The site on this target, a PhoP regulatory network protein domain-containing protein from Desulfonema, poses two chemical problems side by side. A loop presents hydrophobic side chains and backbone groups that need hydrogen-bond partners, while the helical surface next to it mixes aromatic rings with positive charges. A binder has to cover the nonpolar groups without stranding the polar ones. All structures here are models, and every effect on binding comes from calculation rather than experiment.

Target sequence: MIIINSKPIGKGIERECYIHPMESNKIIKISSLAPNIQSKREISYYKKLQKRKKMKWNHIPKFYGEVSTNLGAGFITELILDFDGKISKHFSLYIKQNGISVYSKQLEELKNYFINEKVIFNYDMSPKNLLLRRTNESESELVLIDGLGDIVFIEMLNYFKYFLKNKILRRWSRFEQNMYLDYG

Starting binder: MTKEERIAKLKEAIKAVEAAEKIVKELGLDFSKDPAYRAIIDGHIINLEKDPDDPSGVAVIILDKKGELLVDMSLSDALKFIKKMLEEAENE

Co-folded model of the target and the binder:
Amino acid sequence: MIIINSKPIGKGIERECYIHPMESNKIIKISSLAPNIQSKREISYYKKLQKRKKMKWNHIPKFYGEVSTNLGAGFITELILDFDGKISKHFSLYIKQNGISVYSKQLEELKNYFINEKVIFNYDMSPKNLLLRRTNESESELVLIDGLGDIVFIEMLNYFKYFLKNKILRRWSRFEQNMYLDYG
Amino acid sequence: MTKEERIAKLKEAIKAVEAAEKIVKELGLDFSKDPAYRAIIDGHIINLEKDPDDPSGVAVIILDKKGELLVDMSLSDALKFIKKMLEEAENE
């Protein structure tokens, strides 16, 4: 059992995020609500992705499994850091400061990642679910830290890959439209 | 979730999709003029959205009374798929 004595570095409606007390490049996500079907489905999806032979982890954090803590059950992922070691900031902050068009390259790369790697994200994904990881002084990439997977009751599984691509494209279009409405 | 709860939820999904199909048919919705329509029926939020990559395609997105995502798929496939799921669940 891991003992957490620190304050959370992020807090949402359903989960809190803590820096791992023994491994400074990892975080522990702890569910604050029960039952937490969304967390169970997200963990299951991470496990499914881990089983892929050629999984790319450059746009989602690496998954290190479930854990028990003094604050409850949780799971461990990569802590997303900039090249200078600082914790990467939410994409929503960057687009508020600089506008959306500045990040058109990073957005296109993220879109292509979801399509090419067949990675689904929740229907209500937003810029608050993304971090901008600065990889050097002039380059950056987007990382989806919350809302990975498909938490719909009527699952259209990966049984038909064509249907998955269309679902990704519809959800990306919804994400884009809402991003421009909220931040544009 | 129990077998009975799953069957009840599948039946709930079927009724919601049937309501969505009825809306499209009876109101003659024109997705070329408006790419999205929204209705609330029996506490369910029903969104109908034009598929951006298929000019004849329409998606149905349904939130249940608790606000949880119940259905998100092509409207034309939804009833056949969910009814097959129900049949399989009843025969377990």

In the starting model, the binder's fourth strand and the residue before it form backbone hydrogen bonds with target F153 and I154, and both binder helices add nonpolar contacts around that loop. Binder E49 and D72 pair with target arginines. Each step mutates the incumbent, the best design so far, and is judged against it.

## Step 1: I61V and D72P

The predicted effect of I61V with D72P is negative. Binder I61, on the third strand, only grazes target R170, whereas D72, on the fourth, forms salt bridges with R170 and R171 and a backbone hydrogen bond to K167. Proline has neither a charge nor an amide hydrogen and suits strands poorly, making it the likelier cause. The variant cannot be placed reliably, and the incumbent stays.

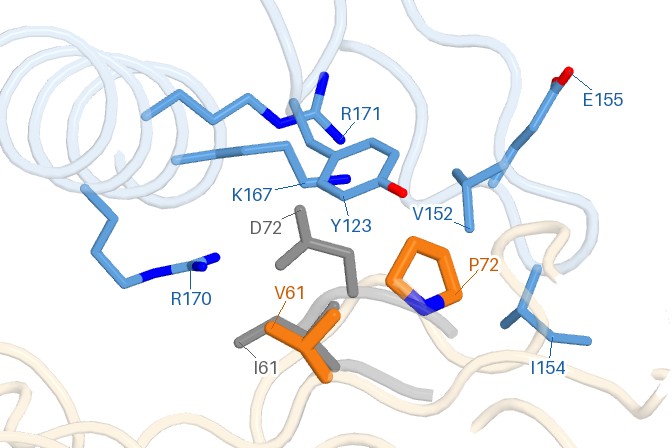
D72P and I61V overlaid on the earlier pose near target K167, R170 and R171, with old side chains gray, new ones orange and target residues blue. Here and below, any dashes link polar atoms that lie close in one sampled model; the description keeps to bonds found in a majority of the models.

## Step 2: K9F and L70Q

Combining K9F and L70Q has a negative predicted effect. Binder K9, in the first helix, and L70, in the fourth strand, both lie against target F153, and L70 also pairs its backbone with I154. Glutamine may be too polar for this spot, or phenylalanine may crowd it. With no dependable model of the complex, the pair is discarded.

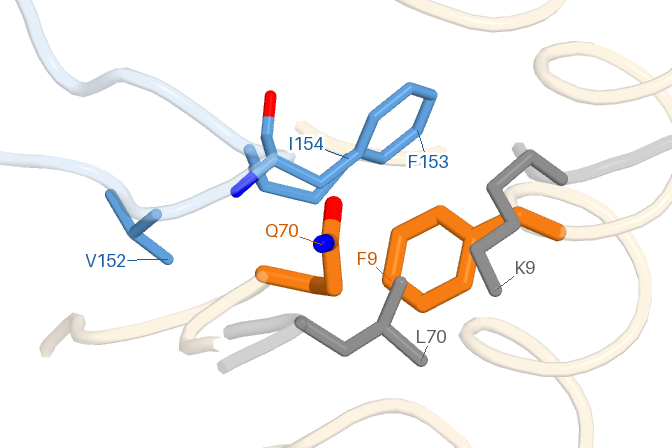
L70Q and K9F overlaid on the earlier pose beside target V152, F153 and I154.

## Step 3: V71A and F81K

For V71A with F81K, the predicted effect is negative. Binder V71, on the fourth strand, brushes target V152 and I154, while F81 reaches from the second helix to cover I154, E155 and M156. Shrinking one and charging the other probably weakens a largely nonpolar patch. The binding mode becomes uncertain, and neither mutation is kept.

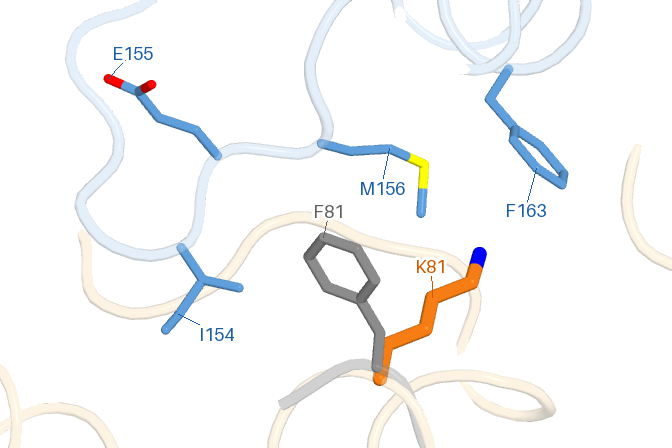
F81K overlaid on the earlier pose, with target I154, E155, M156 and F163.

## Step 4: L70I and S74K

L70I and S74K together have a positive predicted effect. Binder I70 preserves leucine's contact with target F153 and its backbone bond to I154, and its β-branched shape generally suits a strand. Further along, S74 had no steady partner, but K74 reaches target F163, presumably laying its methylene chain against the ring. Either change could account for the gain, and both enter the incumbent.

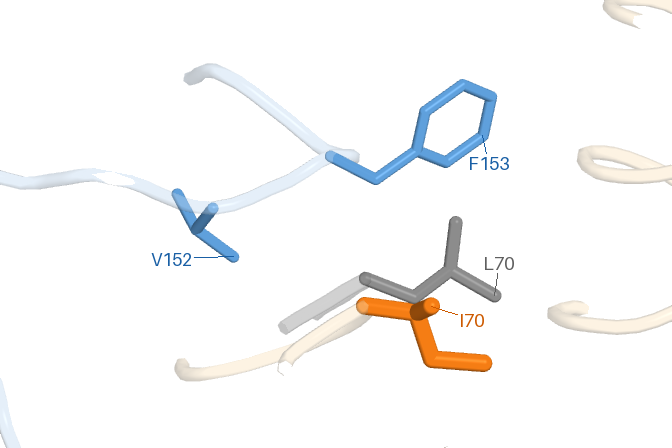
L70I beside target V152 and F153.

## Step 5: L69F and M73L

The pair L69F and M73L gives a strongly negative predicted effect. Binder L69, just before the fourth strand, rests against target Y123 and V152 and bonds to the F153 backbone, while M73 touches M156. Both replacements remain hydrophobic, so the trouble may be shape, since phenylalanine is bulkier and leucine less flexible than the residue each replaces. No reliable arrangement emerges, and the incumbent stands.

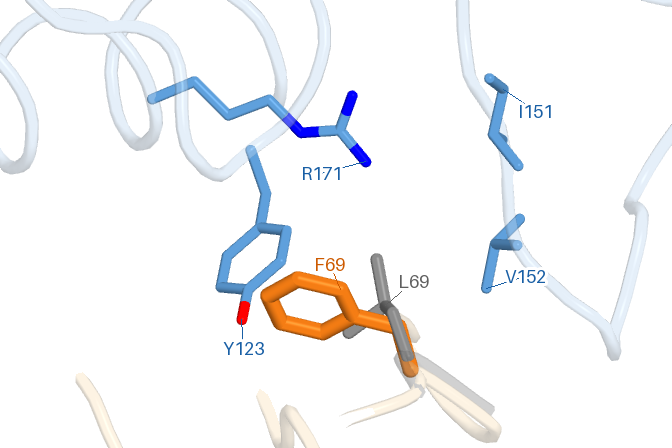
L69F overlaid on the earlier pose among target Y123, I151, V152 and R171.

## Step 6: I61W and D72E

With I61W and D72E, the predicted effect is strongly negative. Tryptophan puts a large ring where binder I61 only skims target R170. Glutamate keeps the charge that D72 offers R170 and R171 but holds it one methylene further out. Crowding or a misplaced carboxylate could explain why the complex is no longer modelled with confidence. Both are dropped.

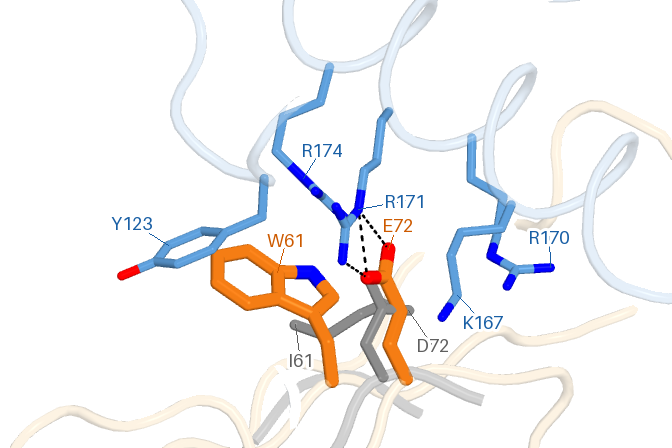
D72E and I61W with target Y123, K167, R170, R171 and R174.

## Step 7: L10A and A59L

A large negative effect is predicted for L10A with A59L. Binder L10 helps the first helix cover target F153, and A59, on the third strand, sits against R170. The first mutation may leave a gap, and the second may push on an arginine that D72 engages. The variant has no trustworthy placement and is set aside.

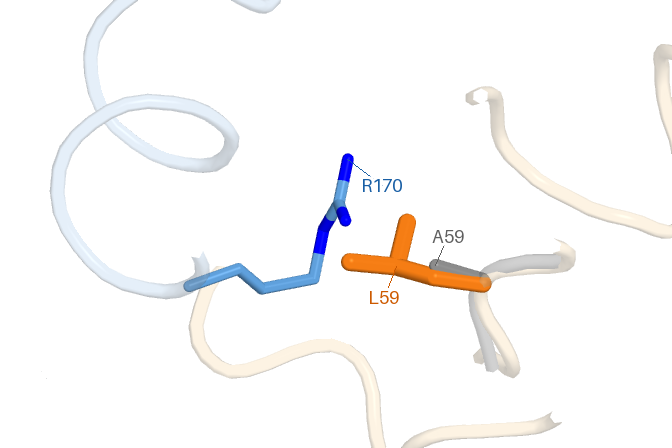
A59L overlaid on the earlier pose next to target R170.

## Step 8: P35N and I61V

The predicted effect of P35N with I61V is strongly positive. Local contacts do not explain it: binder loop position 35 has no steady partner before or after, and V61 grazes target R170 as isoleucine did. Elsewhere, binder E49 gains a salt bridge to R170 and P52 meets N166, while M73 loses M156. A freer loop or a smaller strand residue may let the binder settle differently.

Both mutations are carried forward. Since I61V also appeared in step 1, the loss there more plausibly reflects D72P.

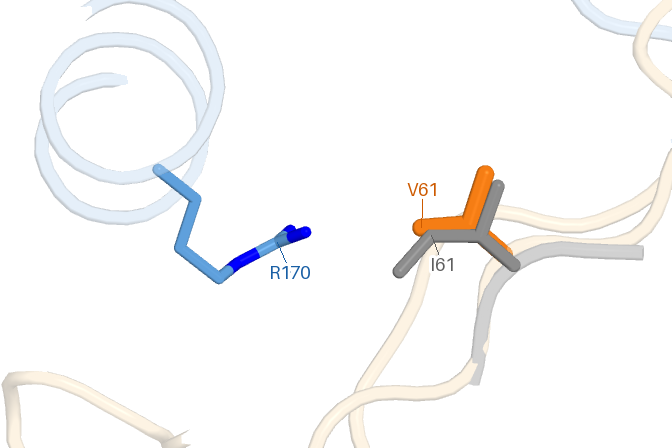
I61V beside target R170.

## Step 9: D53E and L63E

Introducing D53E and L63E has a negative predicted effect. In its binder loop, D53 hydrogen-bonds to target N166; the longer E53 instead touches L169 and forms a salt bridge with K165. On the third strand, L63 lies against target Y123, which E63 hardly reaches. Binder E49 and V61 gain contacts with that tyrosine, but the new interactions apparently fail to repay those lost. The incumbent is unchanged.

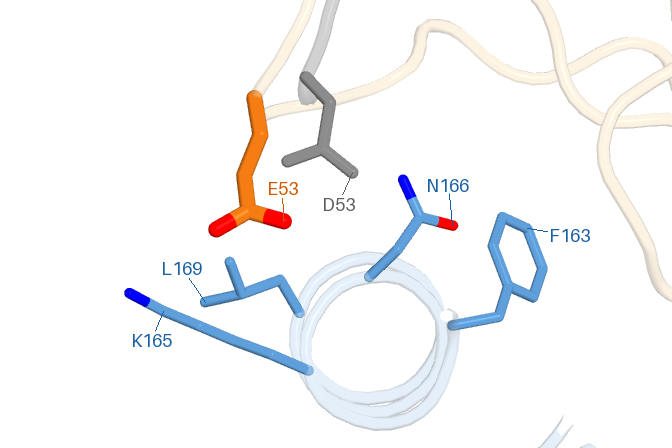
D53E with target F163, K165, N166 and L169.

## Step 10: D34N and L63H

For D34N and L63H, the predicted effect is positive. Binder H63 keeps the contact with target Y123, offering a ring that is polar but usually neutral. Loop position 34 still has no steady partner, though neighbouring N35 now hydrogen-bonds to target S173. Binder E49 gains a hydrogen bond to Y123 and V61 moves against it, while L69 loses it.

The E49 and V61 contacts also arose in step 9, so they alone are unlikely to explain the gain. Both mutations join the incumbent.

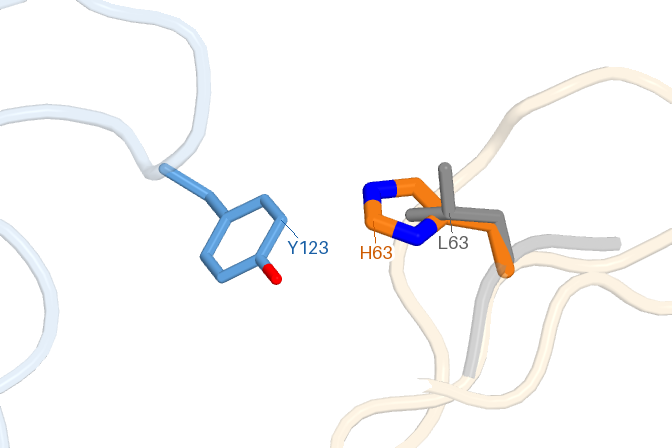
L63H beside target Y123.

## Step 11: R38K and V71S

R38K with V71S produces a strongly negative predicted effect. Binder R38, on the first strand, lies close to the like-charged target R174, and lysine retains that charge. V71 touches target V152 and I154 only lightly, but serine removes nonpolar bulk and may destabilize the strand that pairs with the target loop. The docking becomes unreliable, and the pair is rejected.

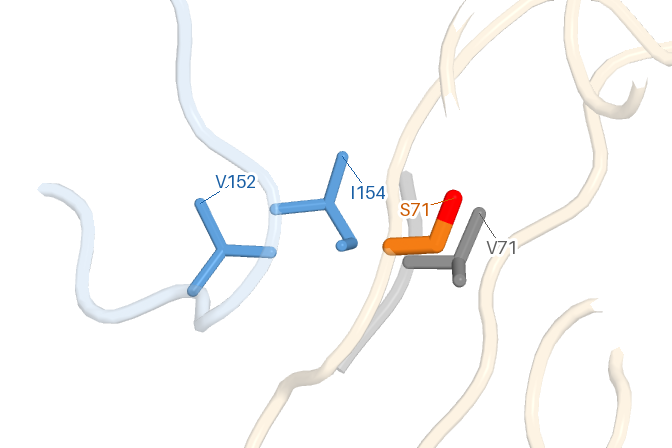
V71S overlaid on the earlier pose near target V152 and I154.

## Step 12: E49K and D77E

The predicted effect is strongly negative for E49K with D77E. From the binder's second strand, E49 hydrogen-bonds to target Y123 and pairs with R170, so lysine would turn attraction into repulsion. D77, in the second helix, touches and hydrogen-bonds to target Y159, a fit that glutamate might overshoot. Charge reversal seems the greater disturbance, though no credible complex is available to confirm it. Neither mutation is retained.

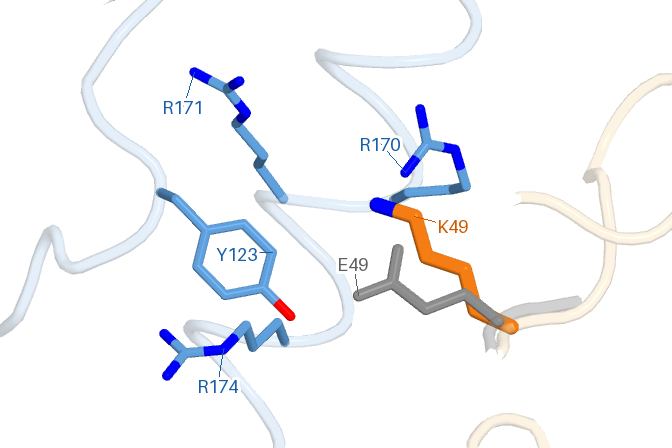
E49K overlaid on the earlier pose among target Y123, R170, R171 and R174.

## Step 13: R38K and E49K

Pairing R38K with E49K yields a large negative predicted effect. The binder keeps a positive charge near target R174 and replaces the acid serving R170 and Y123 with another. The placement is again uncertain. Two such losses with different partners implicate E49K, although it is never tested alone, and the incumbent remains.

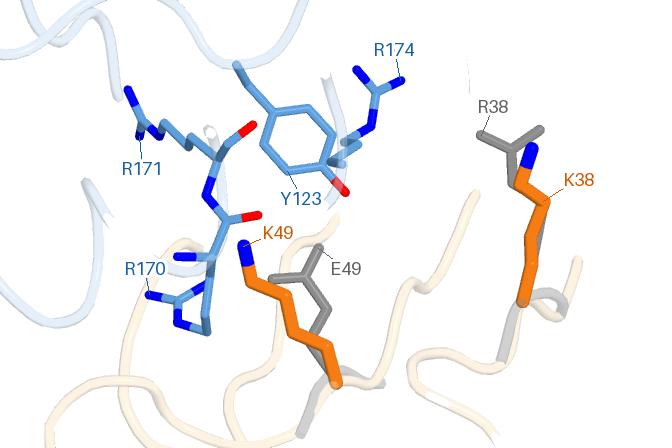
E49K and R38K overlaid on the earlier pose, with target Y123, R170, R171 and R174.

## Step 14: I70A and V71S

Together, I70A and V71S have a strongly negative predicted effect. Binder I70 covers target F153 and bonds to the I154 backbone, with V71 lightly touching V152 and I154. Alanine and serine can still make backbone bonds, but they offer less nonpolar surface and favor strands less, which may be why no convincing complex forms. The variant is not kept.

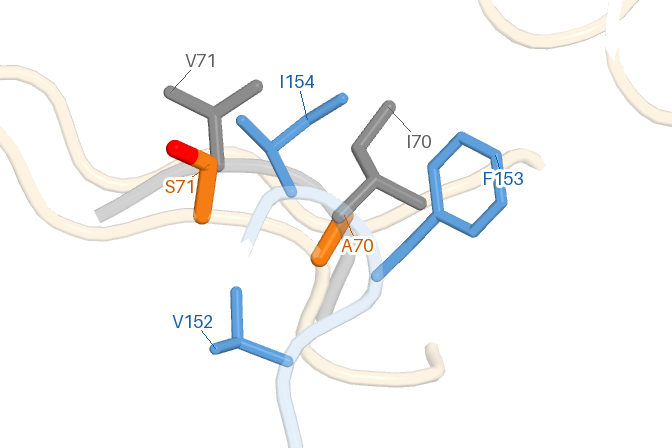
I70A and V71S overlaid on the earlier pose beside target V152, F153 and I154.

## Step 15: H63R and M73S

For H63R with M73S, the predicted effect is large and negative. Binder H63 rests against target Y123, and M73 now lies against Y159. Serine is probably too short to maintain the latter contact, while arginine brings a long cation toward an already basic site. The model leaves the binder's position unresolved, and both are discarded.

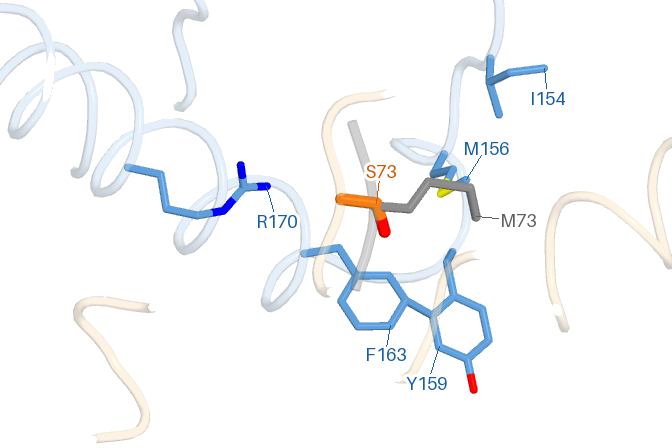
M73S with target I154, M156, Y159, F163 and R170.

## Step 16: L69A and D72N

The predicted effect of L69A with D72N is strongly negative. Alanine cuts back the side chain with which binder L69 covers target V152. Asparagine resembles D72 in size but cannot reproduce its salt bridges with target R170 and R171. Either loss could explain the absence of a well-defined complex, and the incumbent holds.

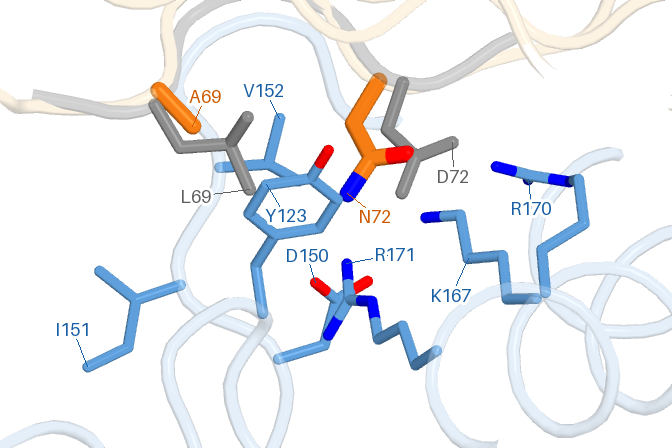
D72N and L69A overlaid on the earlier pose near target V152, K167, R170 and R171.

## Step 17: R38K and P52A

R38K and P52A have a negative predicted effect. Binder K38 makes no steady target contact, so the close approach to R174 disappears. In the binder loop, A52 keeps proline's contacts with target N166 and L169 but loses R170, and the loop may be less rigid. The pair is not adopted. Because a complex is still modelled here, V71S and E49K look the likelier causes of the larger losses in steps 11 and 13.

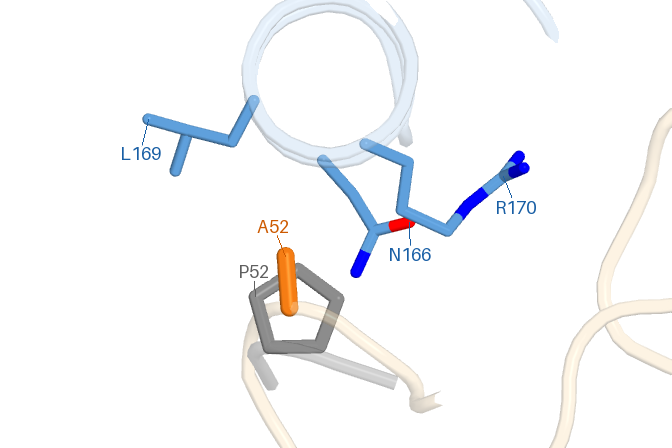
P52A beside target N166, L169 and R170.

## What the target wants from a binder

The best design is the incumbent from step 10, which carries D34N, P35N, I61V, L63H, L70I and S74K. Its interface is modelled with confidence, and its predicted binding is much better than that of the start.

Final binder: MTKEERIAKLKEAIKAVEAAEKIVKELGLDFSKNNAYRAIIDGHIINLEKDPDDPSGVAVVIHDKKGELIVDMKLSDALKFIKKMLEEAENE

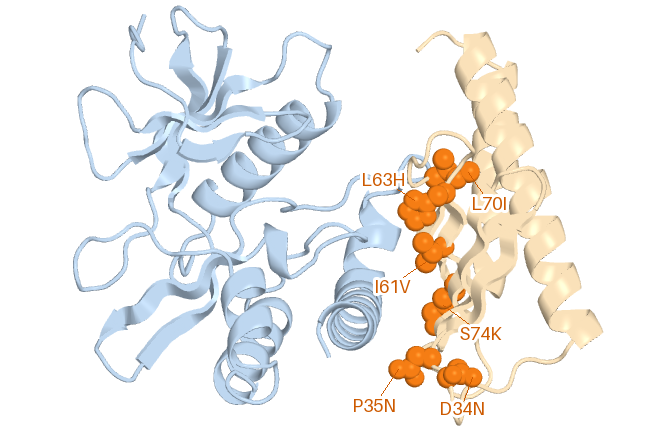
The final complex, with the target pale blue, the binder pale orange and side chains that differ from the start shown as orange spheres.

Because the mutations come in pairs, the preferences of individual positions are inferences. Along the target loop, the predictions favor backbone pairing from binder positions 69 and 70, supported by aliphatic side chains: leucine at 69, isoleucine at 70 and valine at 71. Binder L10 helps cover target F153, while F81, I82 and M85 together enclose I154 and M156. Beside them, M73, the long chain of K74 and the hydrogen-bonding D77 engage target Y159 and F163.

At the basic surface, the predictions favor glutamate at binder position 49 for target R170 and aspartate at 72 for R170 and R171, with small A59 and rigid P52 alongside. Compact V61 and the H63 ring suit target Y123, and polar loop residues supply hydrogen bonds, from binder D53 to N166 and from N35 to S173.

The predictions disfavor reversing or removing the binder's charges at 49 and 72, adding bulk at 59 or 61, charging 63 or 81, and placing small or polar residues at 69 to 71. Even conservative replacements such as D72E and M73L occur in designs with poorer predicted binding, which suggests that side-chain length and shape matter here as well as chemical class.